# Fitting a nanobody to the aromatic and charged face of a receiver domain

How does a binder cover a surface where oily rings sit right beside charged groups? Burying a ring is usually favorable, but burying a charge strips away its water, a cost that a polar partner has to repay. Our site poses both problems, with tyrosines, phenylalanine and leucine lying among acidic and basic side chains on several strands, their nearby loops and a helix.

The target is a cyclic-phosphate processing Receiver domain-containing protein from Erysipelotrichales, possibly just one domain of it. Every structure and outcome here is a computed prediction, and none comes from an assay.

Target sequence: MKKIFVDDKRTFSAAKKYGYNCVRTYQQCITLLSVFKDIDAINLDYDLGGEETGLDILIYMKQNNIKVREIYIHSTHLEGVKEMEKFIKYNFKDVDYLYCPYSE

Starting nanobody sequence: QVQLVESGGGLVQAGDSLRLSCAASGRTSSIFAMAWFRQAPGKEREFVAAIKWSFDRTYYADSVRGRFTISKDNAKNTVNLRMNSLKSEDTAIYYCAALLDPLAVDTGPEEDYNYWGQGTQVTVSS

The predicted pose of the binder on its target:
Amino acid sequence: MKKIFVDDKRTFSAAKKYGYNCVRTYQQCITLLSVFKDIDAINLDYDLGGEETGLDILIYMKQNNIKVREIYIHSTHLEGVKEMEKFIKYNFKDVDYLYCPYSE
Amino acid sequence: QVQLVESGGGLVQAGDSLRLSCAASGRTSSIFAMAWFRQAPGKEREFVAAIKWSFDRTYYADSVRGRFTISKDNAKNTVNLRMNSLKSEDTAIYYCAALLDPLAVDTGPEEDYNYWGQGTQVTVSS
Repeated sequence: MKKIFVDDKRTFSAAKKYGYNCVRTYQQCITLLSVFKDIDAINLDYDLGGEETGLDILIYMKQNNIKVREIYIHSTHLEGVKEMEKFIKYNFKDVDYLYCPYSE
Repeated sequence: QVQLVESGGGLVQAGDSLRLSCAASGRTSSIFAMAWFRQAPGKEREFVAAIKWSFDRTYYADSVRGRFTISKDNAKNTVNLRMNSLKSEDTAIYYCAALLDPLAVDTGPEEDYNYWGQGTQVTVSS
């Protein structure tokens, strides 16, 4: 099971309970994607504390032909979520997607 | 609380079809996925099929793929398992289960399911 949870601040206790590989940064995430290649799920935040965002992860996945079964977004950054949703709609058409916002 | 009630079990002959239903009641808006598991005598309970409530995505164990079909009826809060081409190896108690947490993406691990029905017996004779 290759599942990735990306968040720069939130505790990972819930995600680790379900077997997610948890990362804090854009760079950590793309490093993990380069090793895994195809994945079962990715659960994204938008704001990752640096210059790159959850949208940049989706762009990386598309550019590098990373196969994913399911995409989740837990961010409460509404404008960022709308940008990610638009990108998913056009670039990941056969991938299941769900918005599951996560409050602290 | 969610309550699950299975129905439709029985005795059939190999090659027959059978339809199981699972009615959910209570706080059903919290359900992320519904699944069927089964337990044959002397064996561990095993995953059969699941459907994620928000998706039109279904999941099957390899042993039943192509023979069984899981479907949902949102208006009645039910899931159905249509079992075709039944074999004696399909003899088991079939359990309905509900998964509430969308972080539990894999539908196969039984320990992630929050609520369980009492089961319905399916017996397939030669």

Residues are numbered sequentially along each chain, without an antibody numbering scheme, and CDR1, CDR2 and CDR3 are the nanobody's binding loops. All mutations are in the nanobody. Each mutant is made from, and compared with, the baseline, meaning the best design so far.

## CDR3, from the helix to the strands

What happens with D101N, which turns an acid in CDR3 into an amide?

Prediction: The mutant binds more weakly. The binder's D101 lies against the target's helical Y18 and hydrogen-bonds to it, whereas the mutant has no reliable docked position. Asparagine keeps the shape but loses the charge, which may make it a poorer partner for the tyrosine hydroxyl, at least in this baseline.

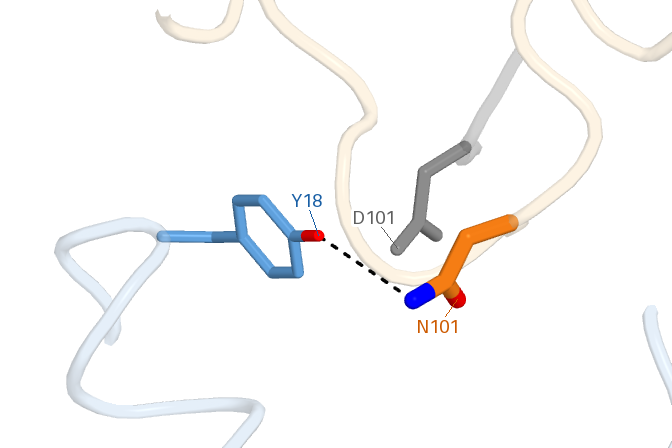
D101N beside the target's Y18, with the old side chain in gray, the new one in orange and target residues in blue. These views use one predicted model apiece and draw its polar contacts as dashes; some don't hold up in repeat predictions, and the text doesn't count them.

What about L103G, which removes a CDR3 side chain altogether?

Prediction: Binding is far weaker. The binder's L103 nestles among the target's F5, Y18, Y20 and Y102, and its backbone hydrogen-bonds to Y20. With glycine, no convincing complex emerges. Leucine probably suits this aromatic pocket in size and shape, while glycine leaves it empty and loosens the loop.

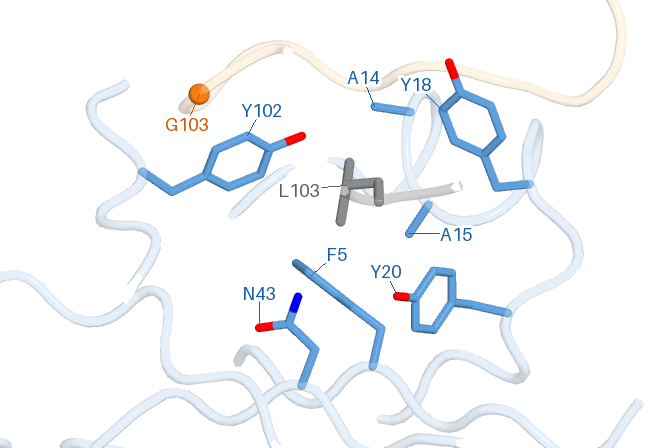
L103G laid onto the baseline pose, with target residues including F5, Y18, Y20 and Y102.

How does D101L, a hydrocarbon in place of the acid, compare?

Prediction: This mutant binds much more weakly. It has no dependable pose, and leucine cannot supply the hydrogen bond that aspartate makes to the target's Y18. The position seems to call for a small polar group, even though its neighbor is an aromatic ring.

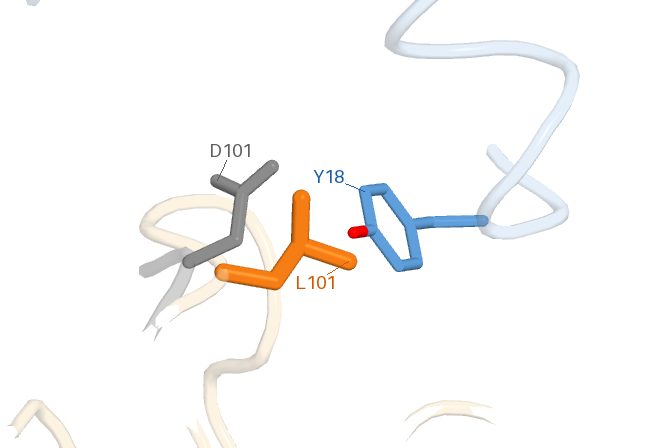
D101L overlaid on the baseline pose, next to the target's Y18.

What does a larger side chain do further along CDR3, in V105F?

Prediction: Binding weakens. The binder's V105 rests on the target's strand residues K3 and Y72. Phenylalanine keeps K3 but leaves Y72, reaching M1, D40, A41 and E70 instead. The ring may be too large for valine's place and end up beside acids that suit it poorly. The binder's K52 also moves away from the like charge of the target's R69, but any relief is evidently too small to compensate.

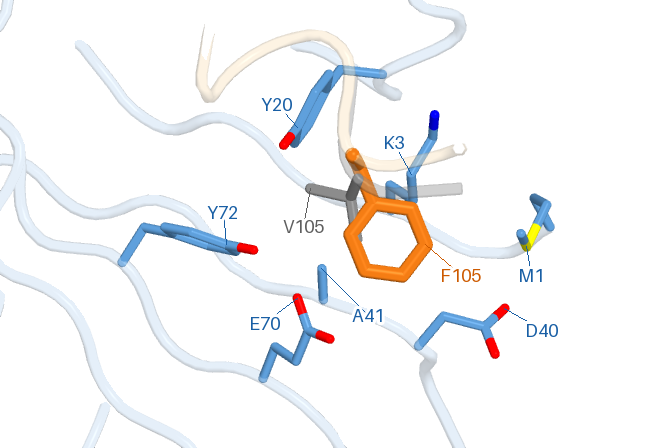
V105F among the target's M1, K3, D40, A41, E70 and Y72.

## The margins of CDR3 and CDR2

What follows from G108D, which adds an acid to CDR3?

Prediction: The mutant binds more tightly, and G108D joins the baseline. Neither glycine nor aspartate has a lasting contact with the target. However, the binder's nearby D106 now lies against the target's K3 and forms a salt bridge with it. Replacing a flexible glycine may settle the loop in a shape that brings those charges together.

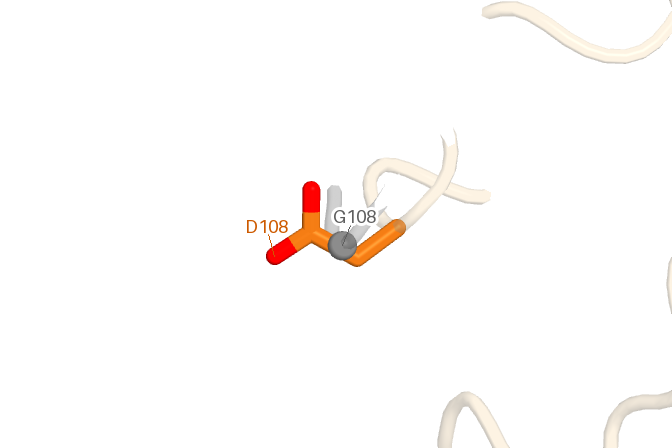
G108D, with no target residue close enough to be drawn.

And Y59I, which exchanges a CDR2 tyrosine for a branched hydrocarbon?

Prediction: Binding is stronger, so Y59I is carried forward too. The binder's Y59 hydrogen-bonds to the target's E70, while isoleucine has no stable contact. Elsewhere, the binder's K52 loses a hydrogen bond to the target's Y72, and the backbone of the binder's A104 gains one to the target's K3. These exchanges do not clearly explain the gain, though the nanobody may sit slightly differently.

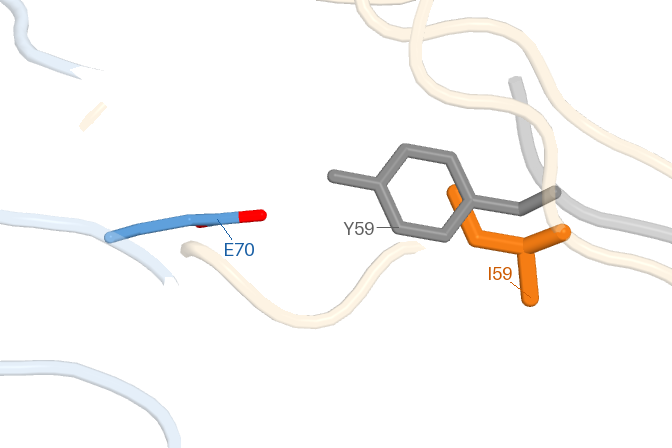
Y59I near the target's E70.

What does reversing a CDR3 charge with D106K do?

Prediction: Binding becomes far weaker. The binder's D106 touches the target's M1 and K3 and pairs with the charge of K3. The lysine mutant finds no well-defined placement. Losing the salt bridge is a likely cause, perhaps compounded by setting one positive charge beside another.

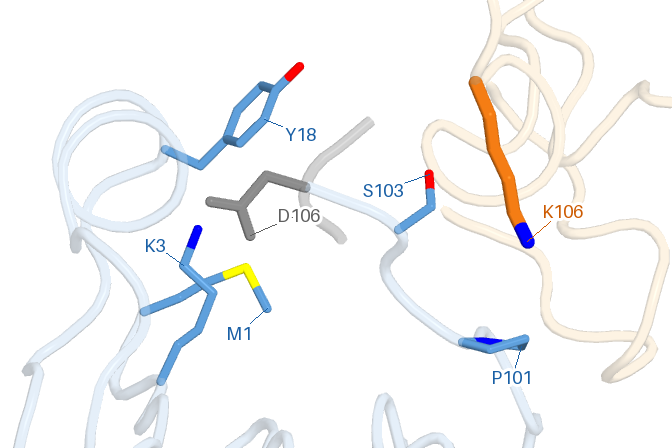
D106K placed on the baseline pose, with target residues including M1, K3 and Y18.

## The loops across the strand face

How does the nanobody respond to F32D, R57K and P102G together, one mutation in each loop?

Prediction: It binds much more weakly. In the baseline, the binder's F32 covers the target's Y72 and L98, and P102 rests on the target's C100. The binder's R57 forms salt bridges with the target's E70 and D96 and a hydrogen bond to the backbone of R69. The mutant gives no trustworthy pose. A charge on an oily patch, a base with fewer hydrogen-bond donors and a floppier loop could each contribute, and we cannot separate them.

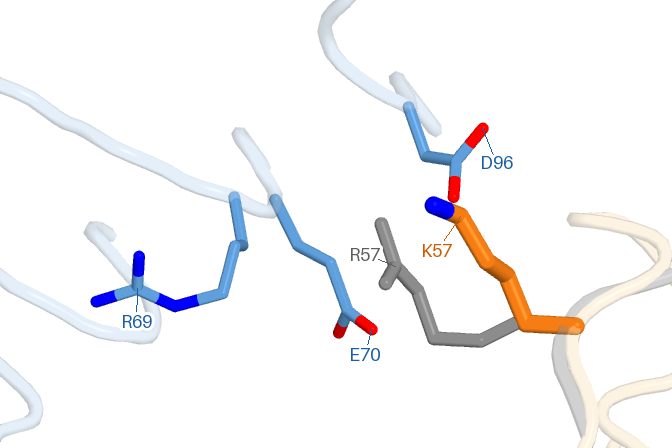
R57K superimposed on the baseline pose, with the target's R69, E70 and D96.

What of K52R and F55V in CDR2, combined with D101L in CDR3?

Prediction: Binding is far weaker. The binder's K52 makes a salt bridge with the target's E70, and F55 spreads over the target's E70, Y72, D96, Y97 and L98. Arginine keeps the charge with more bulk, and valine offers less surface, but the mutant cannot be placed with confidence. D101L, which removes the hydrogen bond to the target's Y18, is very costly alone in the starting design, so we learn little about its companions.

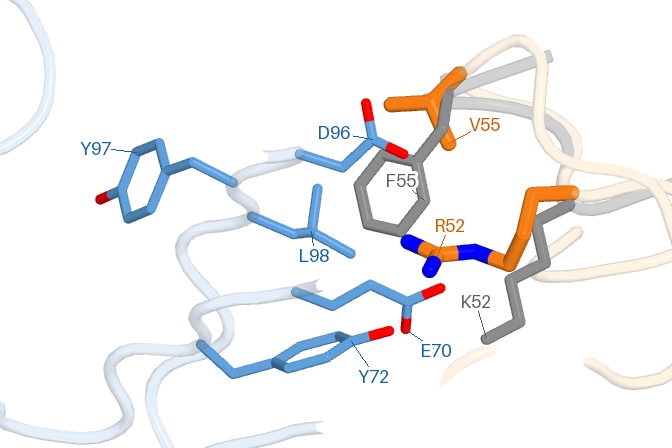
F55V and K52R laid onto the baseline pose, with the target's E70, Y72, D96, Y97 and L98.

What does D101N do now that the baseline carries G108D and Y59I?

Prediction: Binding is essentially unchanged, and the baseline keeps D101. Asparagine still leans on the target's Y18, though without the hydrogen bond. The binder's S54 gains contact with the target's L98, while R57 comes near the like charge of the target's R69. The binder's A104 and V105 lose their links to the target's K3 and A41, respectively. The same mutation is costly in the starting design, so this baseline may be better able to spare the hydrogen bond.

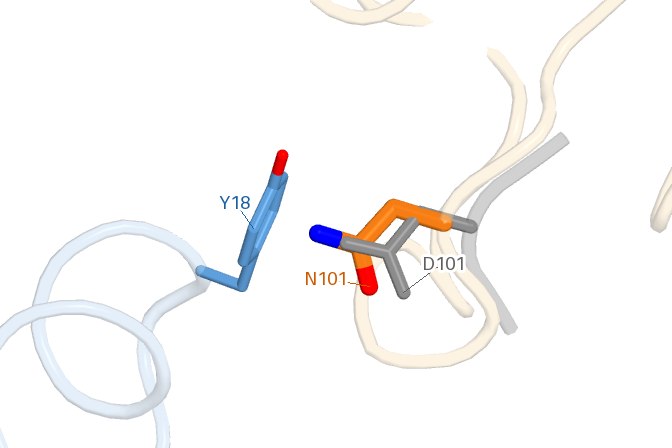
D101N and the target's Y18.

Where do F55Y and R57Y in CDR2, together with D112G in CDR3, leave us?

Prediction: The mutant binds far more weakly. No credible complex is found. F55Y adds a hydroxyl to the ring lying on the target's strands, and R57Y removes the charge that pairs with the target's E70 and D96. D112G deletes a side chain that touches the target's Y18. The lost salt bridges are a plausible cause, but no single mutation can be blamed.

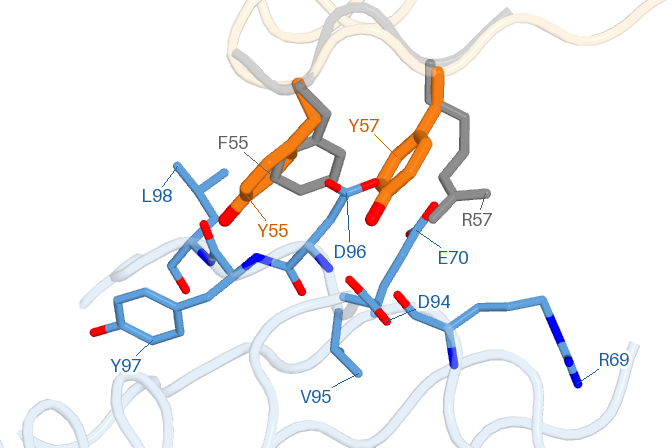
R57Y and F55Y overlaid on the baseline pose, with target residues including R69, E70, D96, Y97 and L98.

What is the effect of R57D, a charge reversal in CDR2, by itself?

Prediction: Binding is much weaker. Arginine's long side chain reaches the target's E70, D96 and R69 backbone, whereas the aspartate mutant has no settled pose. A short acid cannot donate those hydrogen bonds and would probably be repelled by the target's acids. This points to the binder's R57 as an important contact and fits the earlier combinations that replace it.

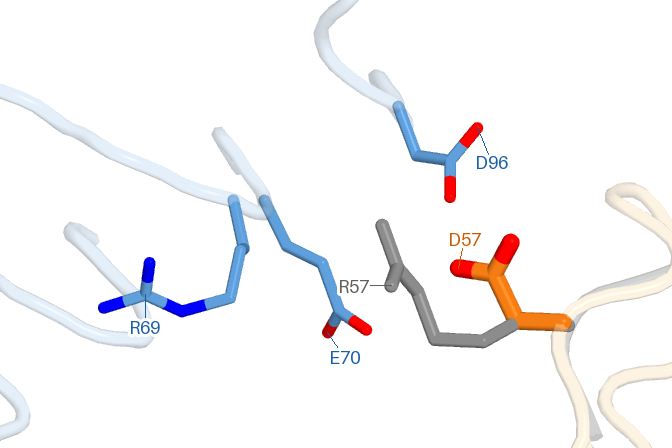
R57D on the baseline pose, with the target's R69, E70 and D96.

What if P102S swaps the CDR3 proline for a small polar residue?

Prediction: The mutant binds more weakly. The binder's P102 sits against the target's C100, but serine only grazes the target's Y20, Y72 and C100. Proline probably provides both a compact nonpolar surface and a stiff backbone just before the binder's L103. Serine offers neither, and nor does the glycine tried earlier.

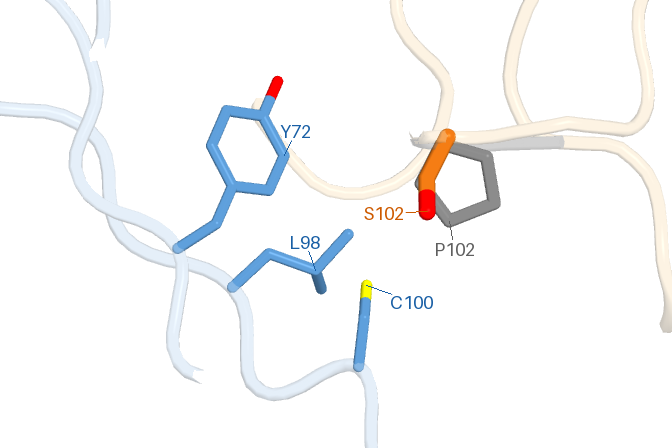
P102S with the target's Y72, L98 and C100.

How do S29F, S54A and T107V fare, each removing a hydroxyl from a different loop?

Prediction: Binding is stronger, and all three enter the baseline. Binder positions 29 and 107 have no persistent target contact before or after, and position 54 only brushes the target's L98 as either serine or alanine. The contacts do not explain the gain. Loop shape might be involved, but the credit belongs to the set as a whole.

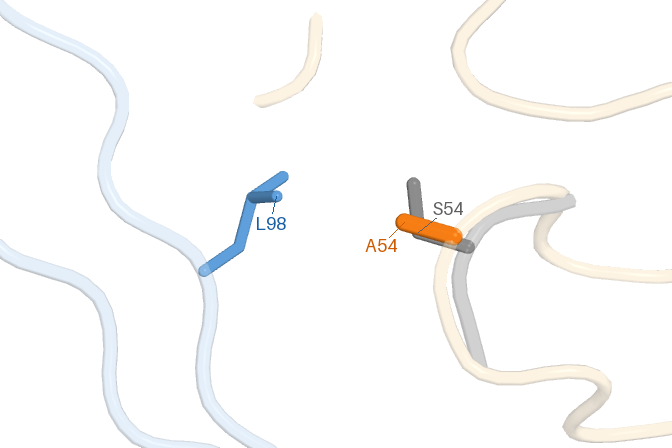
S54A beside the target's L98.

## The strand patch, the aromatic pocket and the K3 edge

What comes of F55P, which puts proline into CDR2?

Prediction: The mutant binds far more weakly. The binder's F55 lies across the target's E70, Y72 and the stretch from D96 to L98, and with proline the docking becomes uncertain. Proline cannot cover the same area and may also bend the loop. A broad nonpolar ring seems to suit this patch.

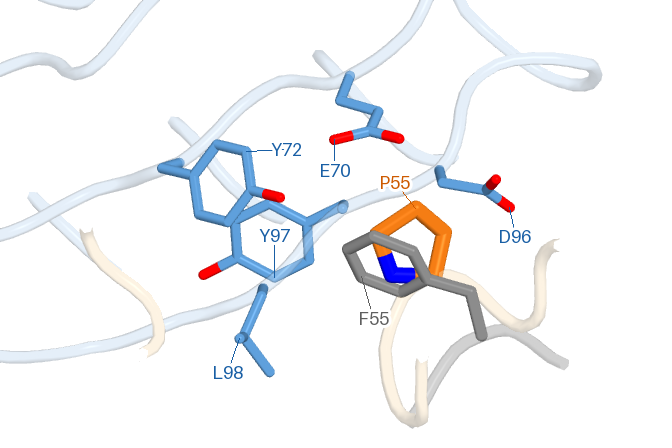
F55P laid onto the baseline pose, with the target's E70, Y72, D96, Y97 and L98.

How does K52Y, an aromatic ring in place of a CDR2 base, turn out?

Prediction: Binding is much weaker. The binder's K52 runs alongside the target's E70 and forms a salt bridge with it. The tyrosine mutant yields no reliable arrangement. A neutral, rigid ring cannot make that charge pair and may crowd a space that a slender lysine fits.

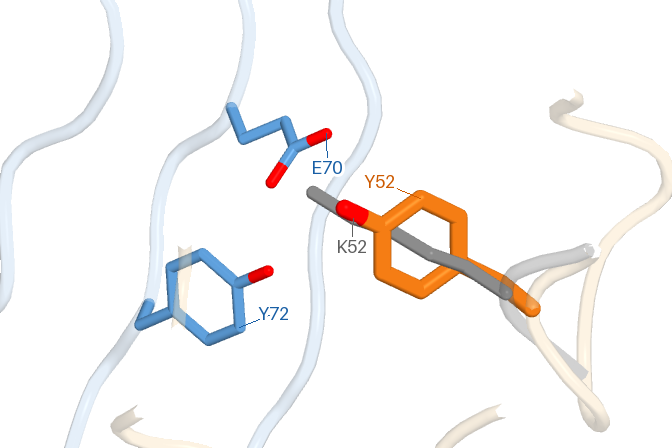
K52Y superimposed on the baseline pose, with the target's E70 and Y72.

What happens when L103F makes this CDR3 residue aromatic?

Prediction: Binding is far weaker. The binder's L103 now touches the target's F5, A14, Y18, Y20 and Y102. Phenylalanine keeps all of these, retains the backbone hydrogen bond to Y20 and also reaches A15, so the contacts alone do not account for the loss. The larger ring may fit only with strain. Together with L103G, this suggests a pocket that is particular about size.

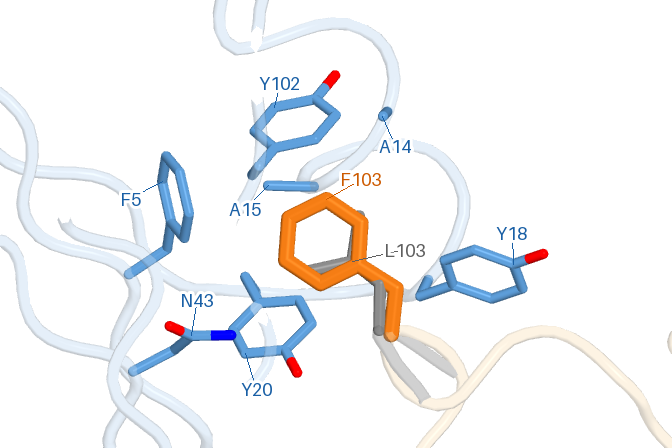
L103F among the target's F5, A14, A15, Y18, Y20 and Y102.

What about K52E and F55I in CDR2, along with A104Y in CDR3?

Prediction: This mutant binds much more weakly. It has no convincing pose. K52E sets an acid opposite the target's E70, and F55I takes the ring off the strands. A104Y adds bulk where the binder's alanine lies against the target's Y18 and hydrogen-bonds to K3 through its backbone. Any of these could contribute, and none is tested alone.

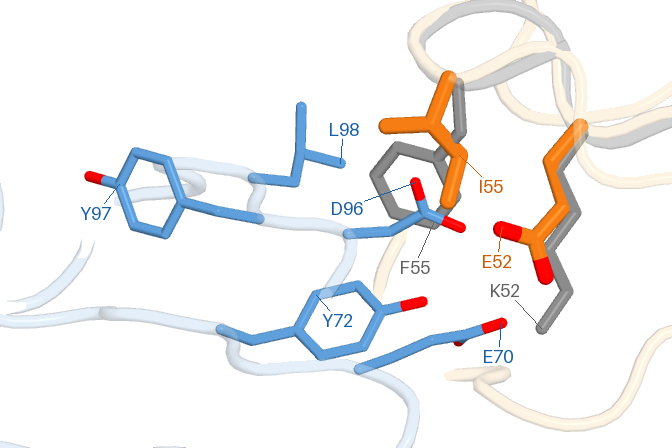
F55I and K52E placed on the baseline pose, with the target's E70, Y72, D96, Y97 and L98.

What does D106V do, replacing a CDR3 acid with a neutral side chain of similar size?

Prediction: Binding is far weaker. Valine still touches the target's M1 and K3, but the salt bridge with K3 is gone. Across the interface, the binder's R57 also loses its hydrogen bond to the target's R69 backbone and its close packing on E70. Taken with D106K, this suggests that the negative charge matters here and that filling the space is insufficient.

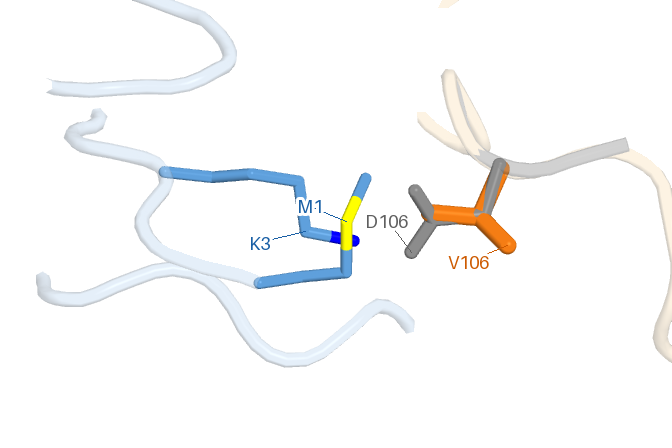
D106V with the target's M1 and K3.

## What this target wants

The best design carries S29F, S54A, Y59I, T107V and G108D. It is predicted to bind far more tightly than the starting nanobody, with moderate confidence in the modelled interface.

Final nanobody sequence: QVQLVESGGGLVQAGDSLRLSCAASGRTFSIFAMAWFRQAPGKEREFVAAIKWAFDRTIYADSVRGRFTISKDNAKNTVNLRMNSLKSEDTAIYYCAALLDPLAVDVDPEEDYNYWGQGTQVTVSS

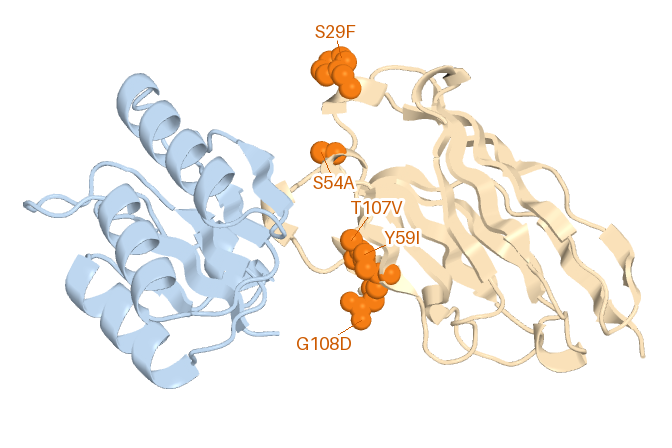
The whole final complex, with the target in pale blue, the binder in pale orange and the side chains that differ from the start as orange spheres.

In CDR3, the predictions favor leucine at binder position 103 for the pocket lined by the target's F5, Y18, Y20 and Y102. Around it, they favor proline at 102, a compact valine at 105 and an acid at 106 facing the target's K3. At 101, they favor a small polar residue against the target's Y18, preferably aspartate, with asparagine tolerated in one baseline.

In CDR2, they favor phenylalanine at 55 over the strands, with lysine at 52 and arginine at 57 meeting the target's acidic patch of E70 and D96. The binder's F32, A104 and D112 also touch the target, but they change only in combinations, so their separate roles remain uncertain.

The predictions argue against reversing or removing the paired charges, emptying the leucine pocket, or putting phenylalanine at 103 or 105. Every predicted gain comes from positions with little or no target contact in the final design, which favors keeping the central contacts and varying the residues around them.